User: The target is the ChsH2 rubredoxin-like zinc ribbon domain-containing protein from Metallosphaera: MESFREGKVPYLHCLNCKRNFFYPRDRCPNCHSSSLEVRVSSGKGKVFSVTEFQGKVYAIIEMEEGFRLYANVLDKVEIGEEVIAVKGDGRPNFKRVSKP

The starting antibody Fv is: VH: EVQLQQSGPELVQPGASVKISCKTSGYSYTLYKIHWVKQSHGKSLEWIGGIIVVFDLTSYKQSFKDKATLTVDKSSSTAYMELNSLTSEDSAVYYCATNRGAYWGQGTLVTVSA VL: DILLTQSPAILSVSPGERVSFSCRASQSVEKNLHWFQQRINGSPRLLIEYASKSLSGIPSRFSGSGSGTDFTLTINSVESEDIADYYCQQSMSSPRTFGSGTKLEIK

How does it sit?

Reply: Heavy CDR-H2 covers a largely nonpolar target patch of Met1, Pro10, Leu12 and Pro24, while light CDR-L3 hydrogen-bonds to the target loop at Ser34 and Ser35. Numbering is sequential along each chain, and residues not marked heavy or light are the target's. All structures and outcomes here are computed, not measured. Each candidate is compared with the template, the best design so far.

User: Light Ser91 hydrogen-bonds to target Ser34 and Ser35. Is light S91T predicted to bind more strongly?

Reply: No, it appears comparable. Threonine keeps backbone bonds to both serines but loses the side-chain bond. Nearby gains and losses may cancel, and the template stays.

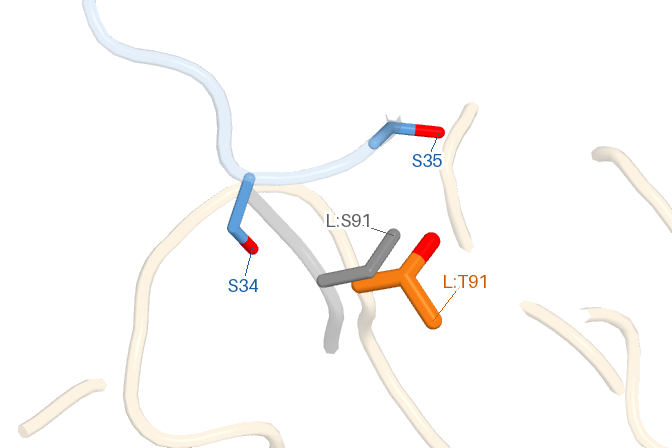
Light S91T beside target Ser34 and Ser35, with the old side chain gray, the new orange and target residues blue. Only one of the repeated predictions is pictured each time, with dashes for its possible hydrogen bonds; some don't hold up in repeat predictions, and the text doesn't count them.

User: Light Ser94's backbone hydrogen-bonds to target Arg27. Is light S94W beneficial, detrimental or neutral?

Reply: Detrimental, in the prediction. Tryptophan rests against Arg27 without that bond, and heavy Leu31 leaves target Val38. The bulky ring may shift the fit.

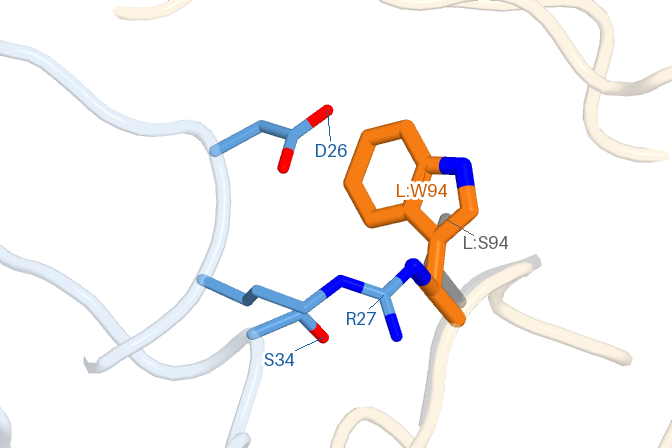
Light S94W with target Asp26, Arg27 and Ser34.

User: Heavy Phe55 nestles among target Met1, Pro10, Leu12 and Pro24. Does heavy F55R hurt or help?

Reply: It is predicted to hurt badly. No reliable pose emerges, plausibly because a charge is poorly tolerated on this greasy patch.

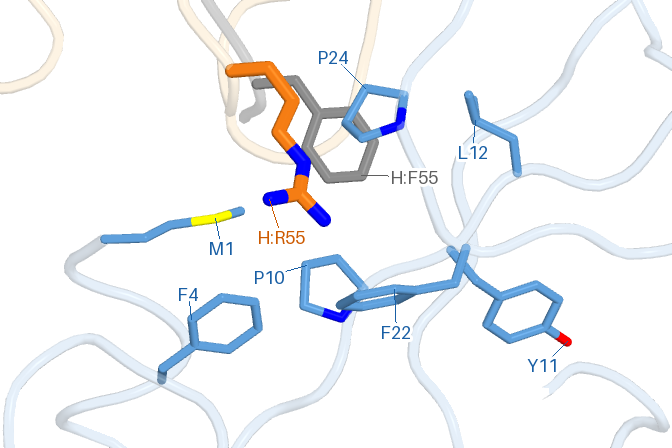
Heavy F55R overlaid on the template's pose, near target Met1, Pro10, Leu12 and Pro24.

User: Besides those contacts of heavy Phe55 and light Ser91, light Met92 grazes target Asn16 and Cys31 through Ser34. What happens with heavy F55V + light S91R + light M92F?

Reply: Predicted binding gets far weaker, and the placement is uncertain. Valine may underfill the patch and the larger residues may crowd the serine loop, but their effects cannot be separated.

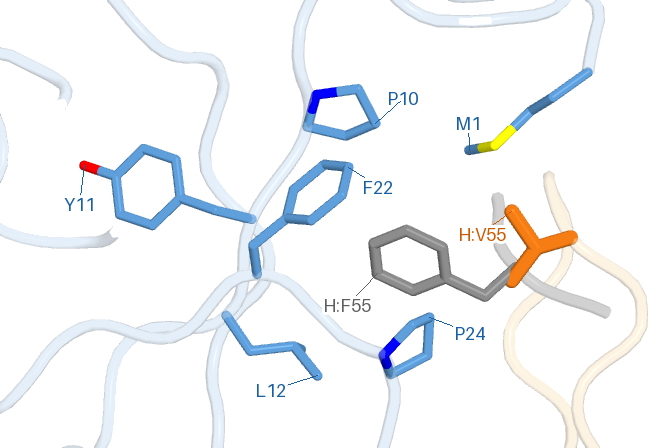
Heavy F55V overlaid on the template's pose, near target Pro10, Leu12 and Pro24.

User: Heavy Leu57 lies against target Pro24 and Arg25, beside heavy Phe55's patch. Is heavy F55Y + heavy L57S a gain or a loss?

Reply: Seemingly a large loss, with no dependable predicted pose. Both changes put hydroxyls where nonpolar side chains sat, and either could be responsible.

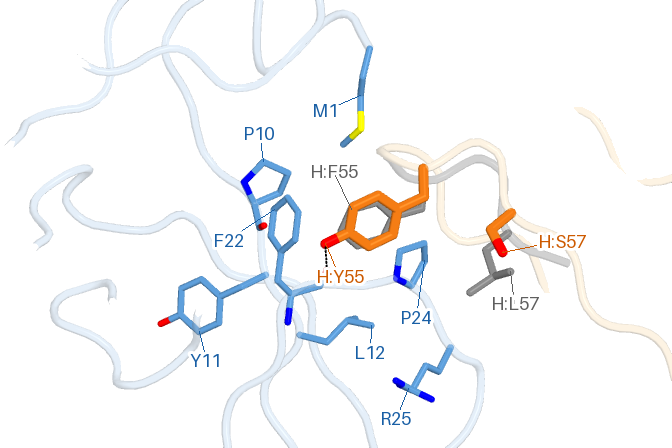
Heavy F55Y + heavy L57S with target Leu12, Pro24 and Arg25.

User: Light Asn32 hydrogen-bonds to target Asn16 and Ser35. Is heavy F55Y + light N32V predicted to bind more strongly?

Reply: No, it appears to bind far more weakly, without a clear pose. Valine's side chain cannot make those bonds. Heavy Tyr55 is again suspect, though never tested alone.

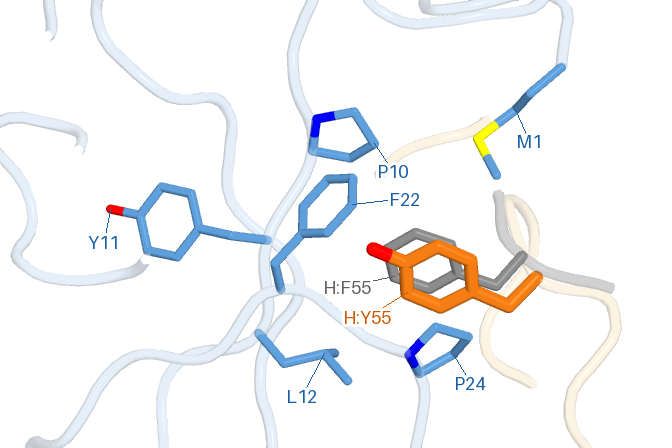
Heavy F55Y with target Met1, Pro10, Leu12 and Pro24.

User: Light Ser93 only brushes target Ser34. Which label fits light S93P: beneficial, detrimental or neutral?

Reply: Strongly detrimental, by prediction, and the pose is unresolved. So faint a contact doesn't explain this; proline may distort the CDR-L3 backbone that binds the serine loop.

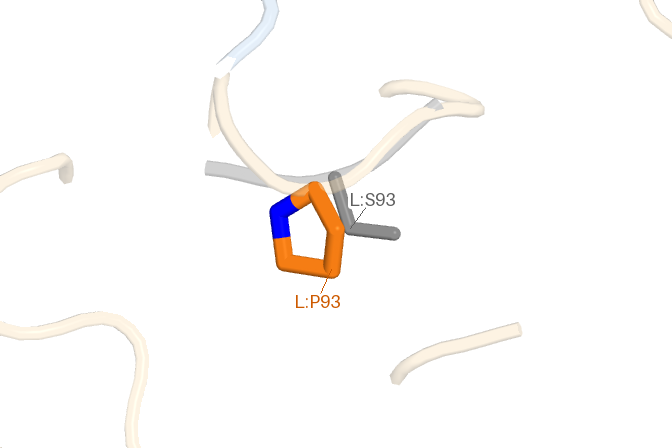
Light S93P overlaid on the template's pose, with no target residue close enough to draw.

User: Light Tyr50 leans on target Leu15 and Ser35. Does light Y50F hurt or help?

Reply: It helps predicted binding, and becomes the template. Phenylalanine keeps Leu15, and light Ser91 gains a backbone-to-backbone bond with Ser35. A ring without a hydroxyl may sit better beside leucine.

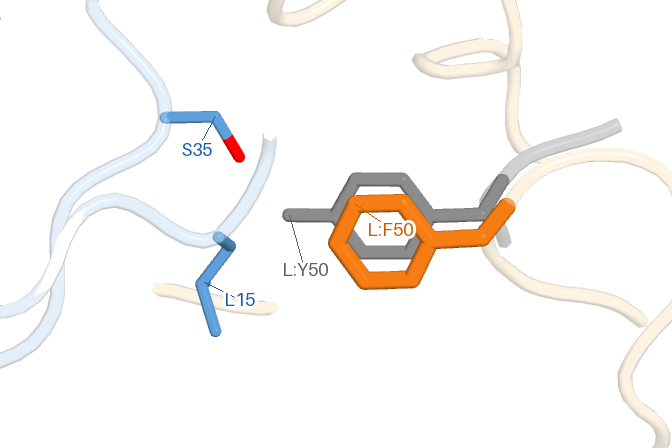
Light Y50F with target Leu15 and Ser35.

User: Heavy Ser59 is in faint contact with target Asp26. What happens with heavy S59W?

Reply: Modelled binding gets much weaker. Tryptophan contacts and hydrogen-bonds to Asp26, but heavy Leu57 loses target Arg25. The ring probably needs more room than this spot offers.

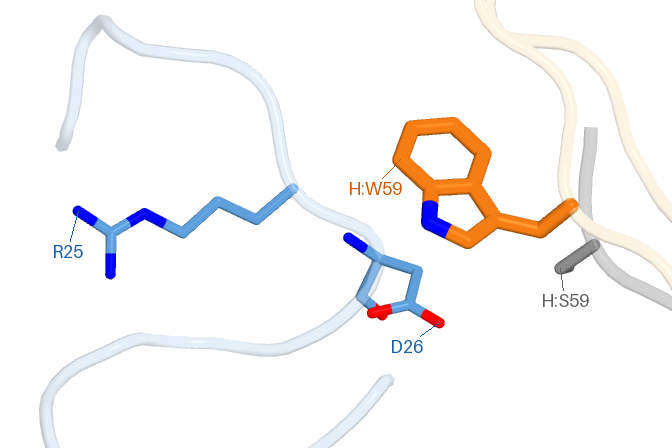
Heavy S59W with target Arg25 and Asp26.

User: Heavy Phe55 still spans its nonpolar patch. Is heavy F55L a gain or a loss?

Reply: A large predicted loss. Leucine holds target Leu12 and Pro24 but misses Met1 and Pro10. Being hydrophobic is apparently not enough; the patch seems to need the ring's breadth.

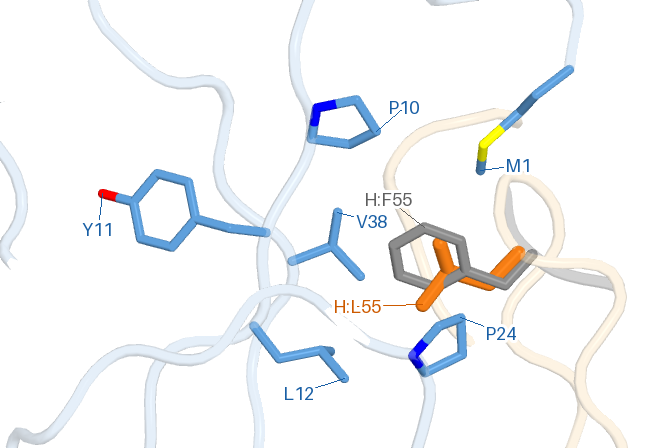
Heavy F55L with target Met1, Pro10, Leu12 and Pro24.

User: Heavy Leu57 touches target Pro24 and Arg25, and light Ser91 makes backbone bonds to Ser34 and Ser35. Is heavy L57Y + light S91T predicted to bind more strongly?

Reply: Yes, it appears to, and both carry forward. Tyrosine keeps leucine's partners, perhaps offering them a broader face. Threonine bonds with target Ser33, Ser34 and Ser35, and light Asn32 and light Ser93 gain bonds to that loop. Light S91T alone was neutral on the earlier template, so the gain may come from tyrosine or from the combination.

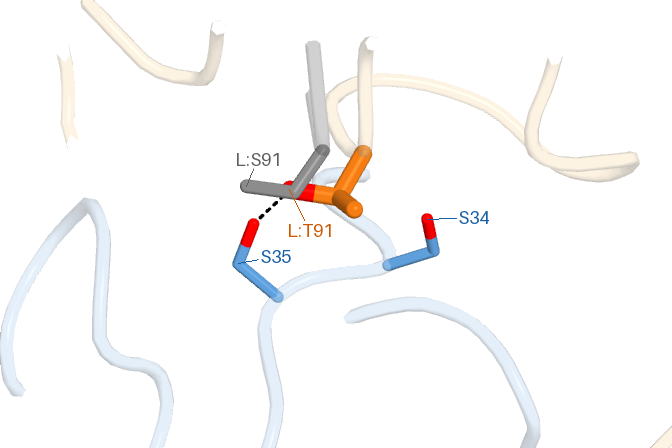
Light S91T with target Ser34 and Ser35.

User: Heavy Leu31 now touches target Val40, light Met92 touches Ser33, and light Ser93's backbone bonds to Ser34. Is heavy L31V + light M92T + light S93N beneficial, detrimental or neutral?

Reply: Markedly detrimental, as modelled. All three new residues merely skim the target, and heavy Arg100 loses its salt bridge to Glu37. The shorter valine and threonine may lack reach, but no change is isolated.

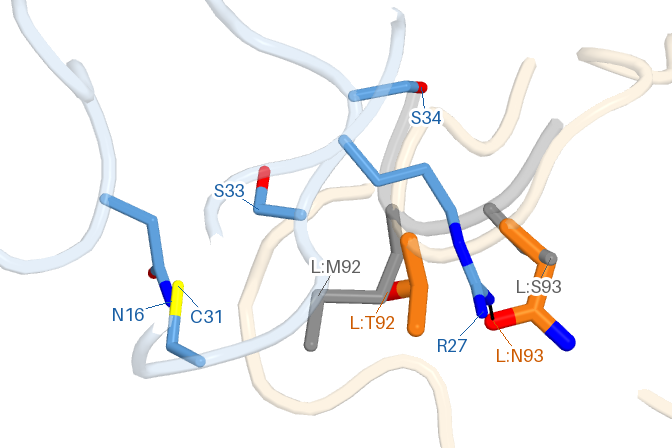
Light M92T + light S93N with target Arg27, Ser33 and Ser34.

User: Heavy Lys33 hardly reaches target Ser34 and Leu36. Does heavy K33R hurt or help?

Reply: It is expected to help, and joins the template. Arginine forms a salt bridge with target Asp26 and hydrogen-bonds to the backbone of Ser34 and Leu36. Its longer, forked end probably links partners that lysine could not.

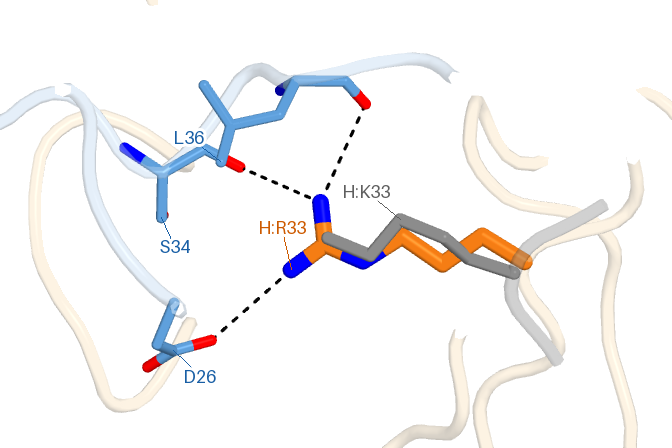
Heavy K33R with target Asp26, Ser34 and Leu36.

User: Heavy Arg33 holds those bonds, heavy Tyr29 has no lasting target contact, and light Ser94 now bonds to target Asp26 and touches Arg27. What happens with heavy Y29F + heavy R33L + light S94I?

Reply: Predicted binding improves, and all three enter the template. Leucine trades arginine's bonds for packing against target Glu37 and Val38, isoleucine lies against Arg27 and Ser34, and phenylalanine makes no steady contact. Heavy Leu31 loses Val40, and light Thr91 its bond to Ser33. Nonpolar packing may outweigh the lost bonds, with isoleucine fitting where tryptophan seemed too large, but the credit cannot be divided.

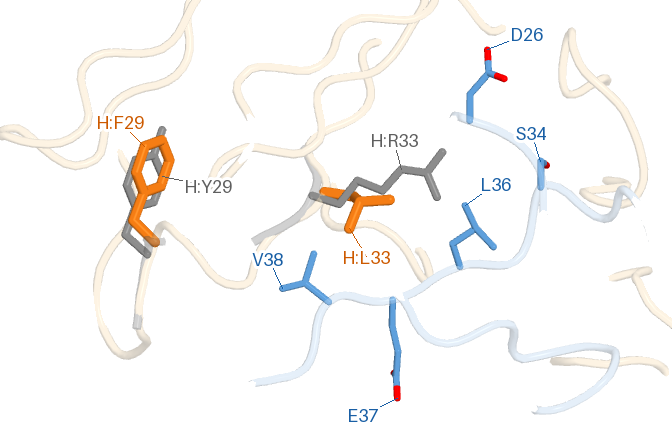
Heavy R33L + heavy Y29F with target Asp26, Ser34, Leu36, Glu37 and Val38.

User: Heavy Tyr57 covers target Pro24, Arg25 and Asp26. Is heavy Y57D a gain or a loss?

Reply: Seemingly a severe loss. The predicted pose changes, with aspartate meeting target Tyr58 and Arg91 instead. At the original site it would likely give up the ring's packing and repel Asp26.

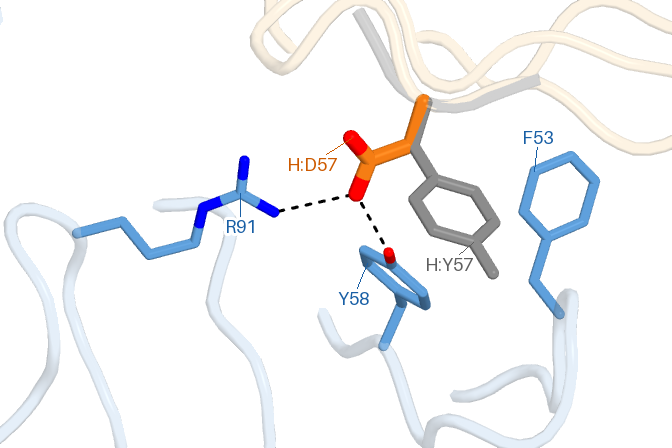
Heavy Y57D with target Phe53, Tyr58 and Arg91, the template overlaid on the candidate's pose.

User: Heavy Leu33 sits against target Glu37 and Val38, and light Phe50 against Leu15 and Ser35. Is heavy L33I + light F50W predicted to bind more strongly?

Reply: No, it appears comparable, so the template stays. Isoleucine swaps Glu37 for Leu36, and tryptophan adds Asn16. Both positions may tolerate similar side chains, or the effects may offset each other.

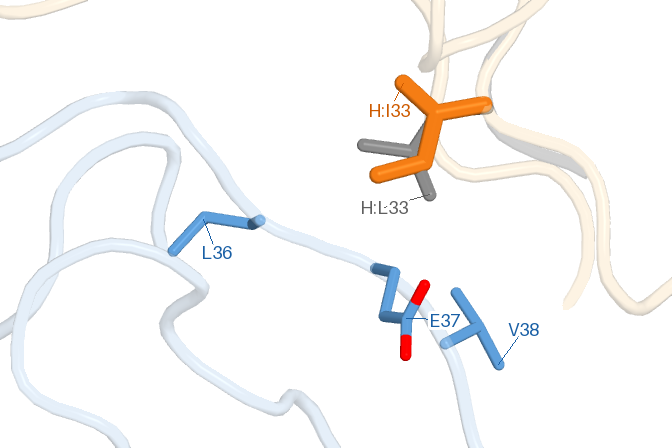
Heavy L33I with target Leu36, Glu37 and Val38.

User: Which design is best overall, and what does this target want?

Reply: The best carries heavy Y29F + K33L + L57Y and light Y50F + S91T + S94I, and is predicted to bind far better than the start, with a confidently modelled interface: VH: EVQLQQSGPELVQPGASVKISCKTSGYSFTLYLIHWVKQSHGKSLEWIGGIIVVFDYTSYKQSFKDKATLTVDKSSSTAYMELNSLTSEDSAVYYCATNRGAYWGQGTLVTVSA VL: DILLTQSPAILSVSPGERVSFSCRASQSVEKNLHWFQQRINGSPRLLIEFASKSLSGIPSRFSGSGSGTDFTLTINSVESEDIADYYCQQTMSIPRTFGSGTKLEIK

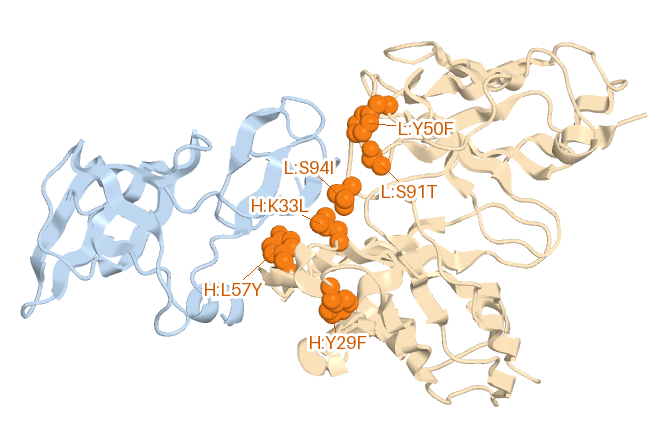
The final complex, with the target pale blue, the binder pale orange and side chains that differ from the start as orange spheres.

The predictions favor phenylalanine at heavy 55 on the target's Met1, Pro10, Leu12 and Pro24, tyrosine at heavy 57 over Pro24 through Asp26, and a ring without a hydroxyl at light 50 against Leu15. At heavy 33, arginine beats lysine, while the best design uses leucine against Val38, along with isoleucine at light 94 against Arg27.

The target's Ser33 to Ser35 loop appears to want hydrogen bonds, supplied by light Asn32, light Arg96, threonine or serine at light 91, and the CDR-L3 backbone. Heavy Ser59 and heavy Arg100 provide polar partners for target Asp26 and Glu37.

The predictions argue against replacing heavy Phe55, and against aspartate at heavy 57, proline at light 93, and tryptophan at heavy 59 or light 94.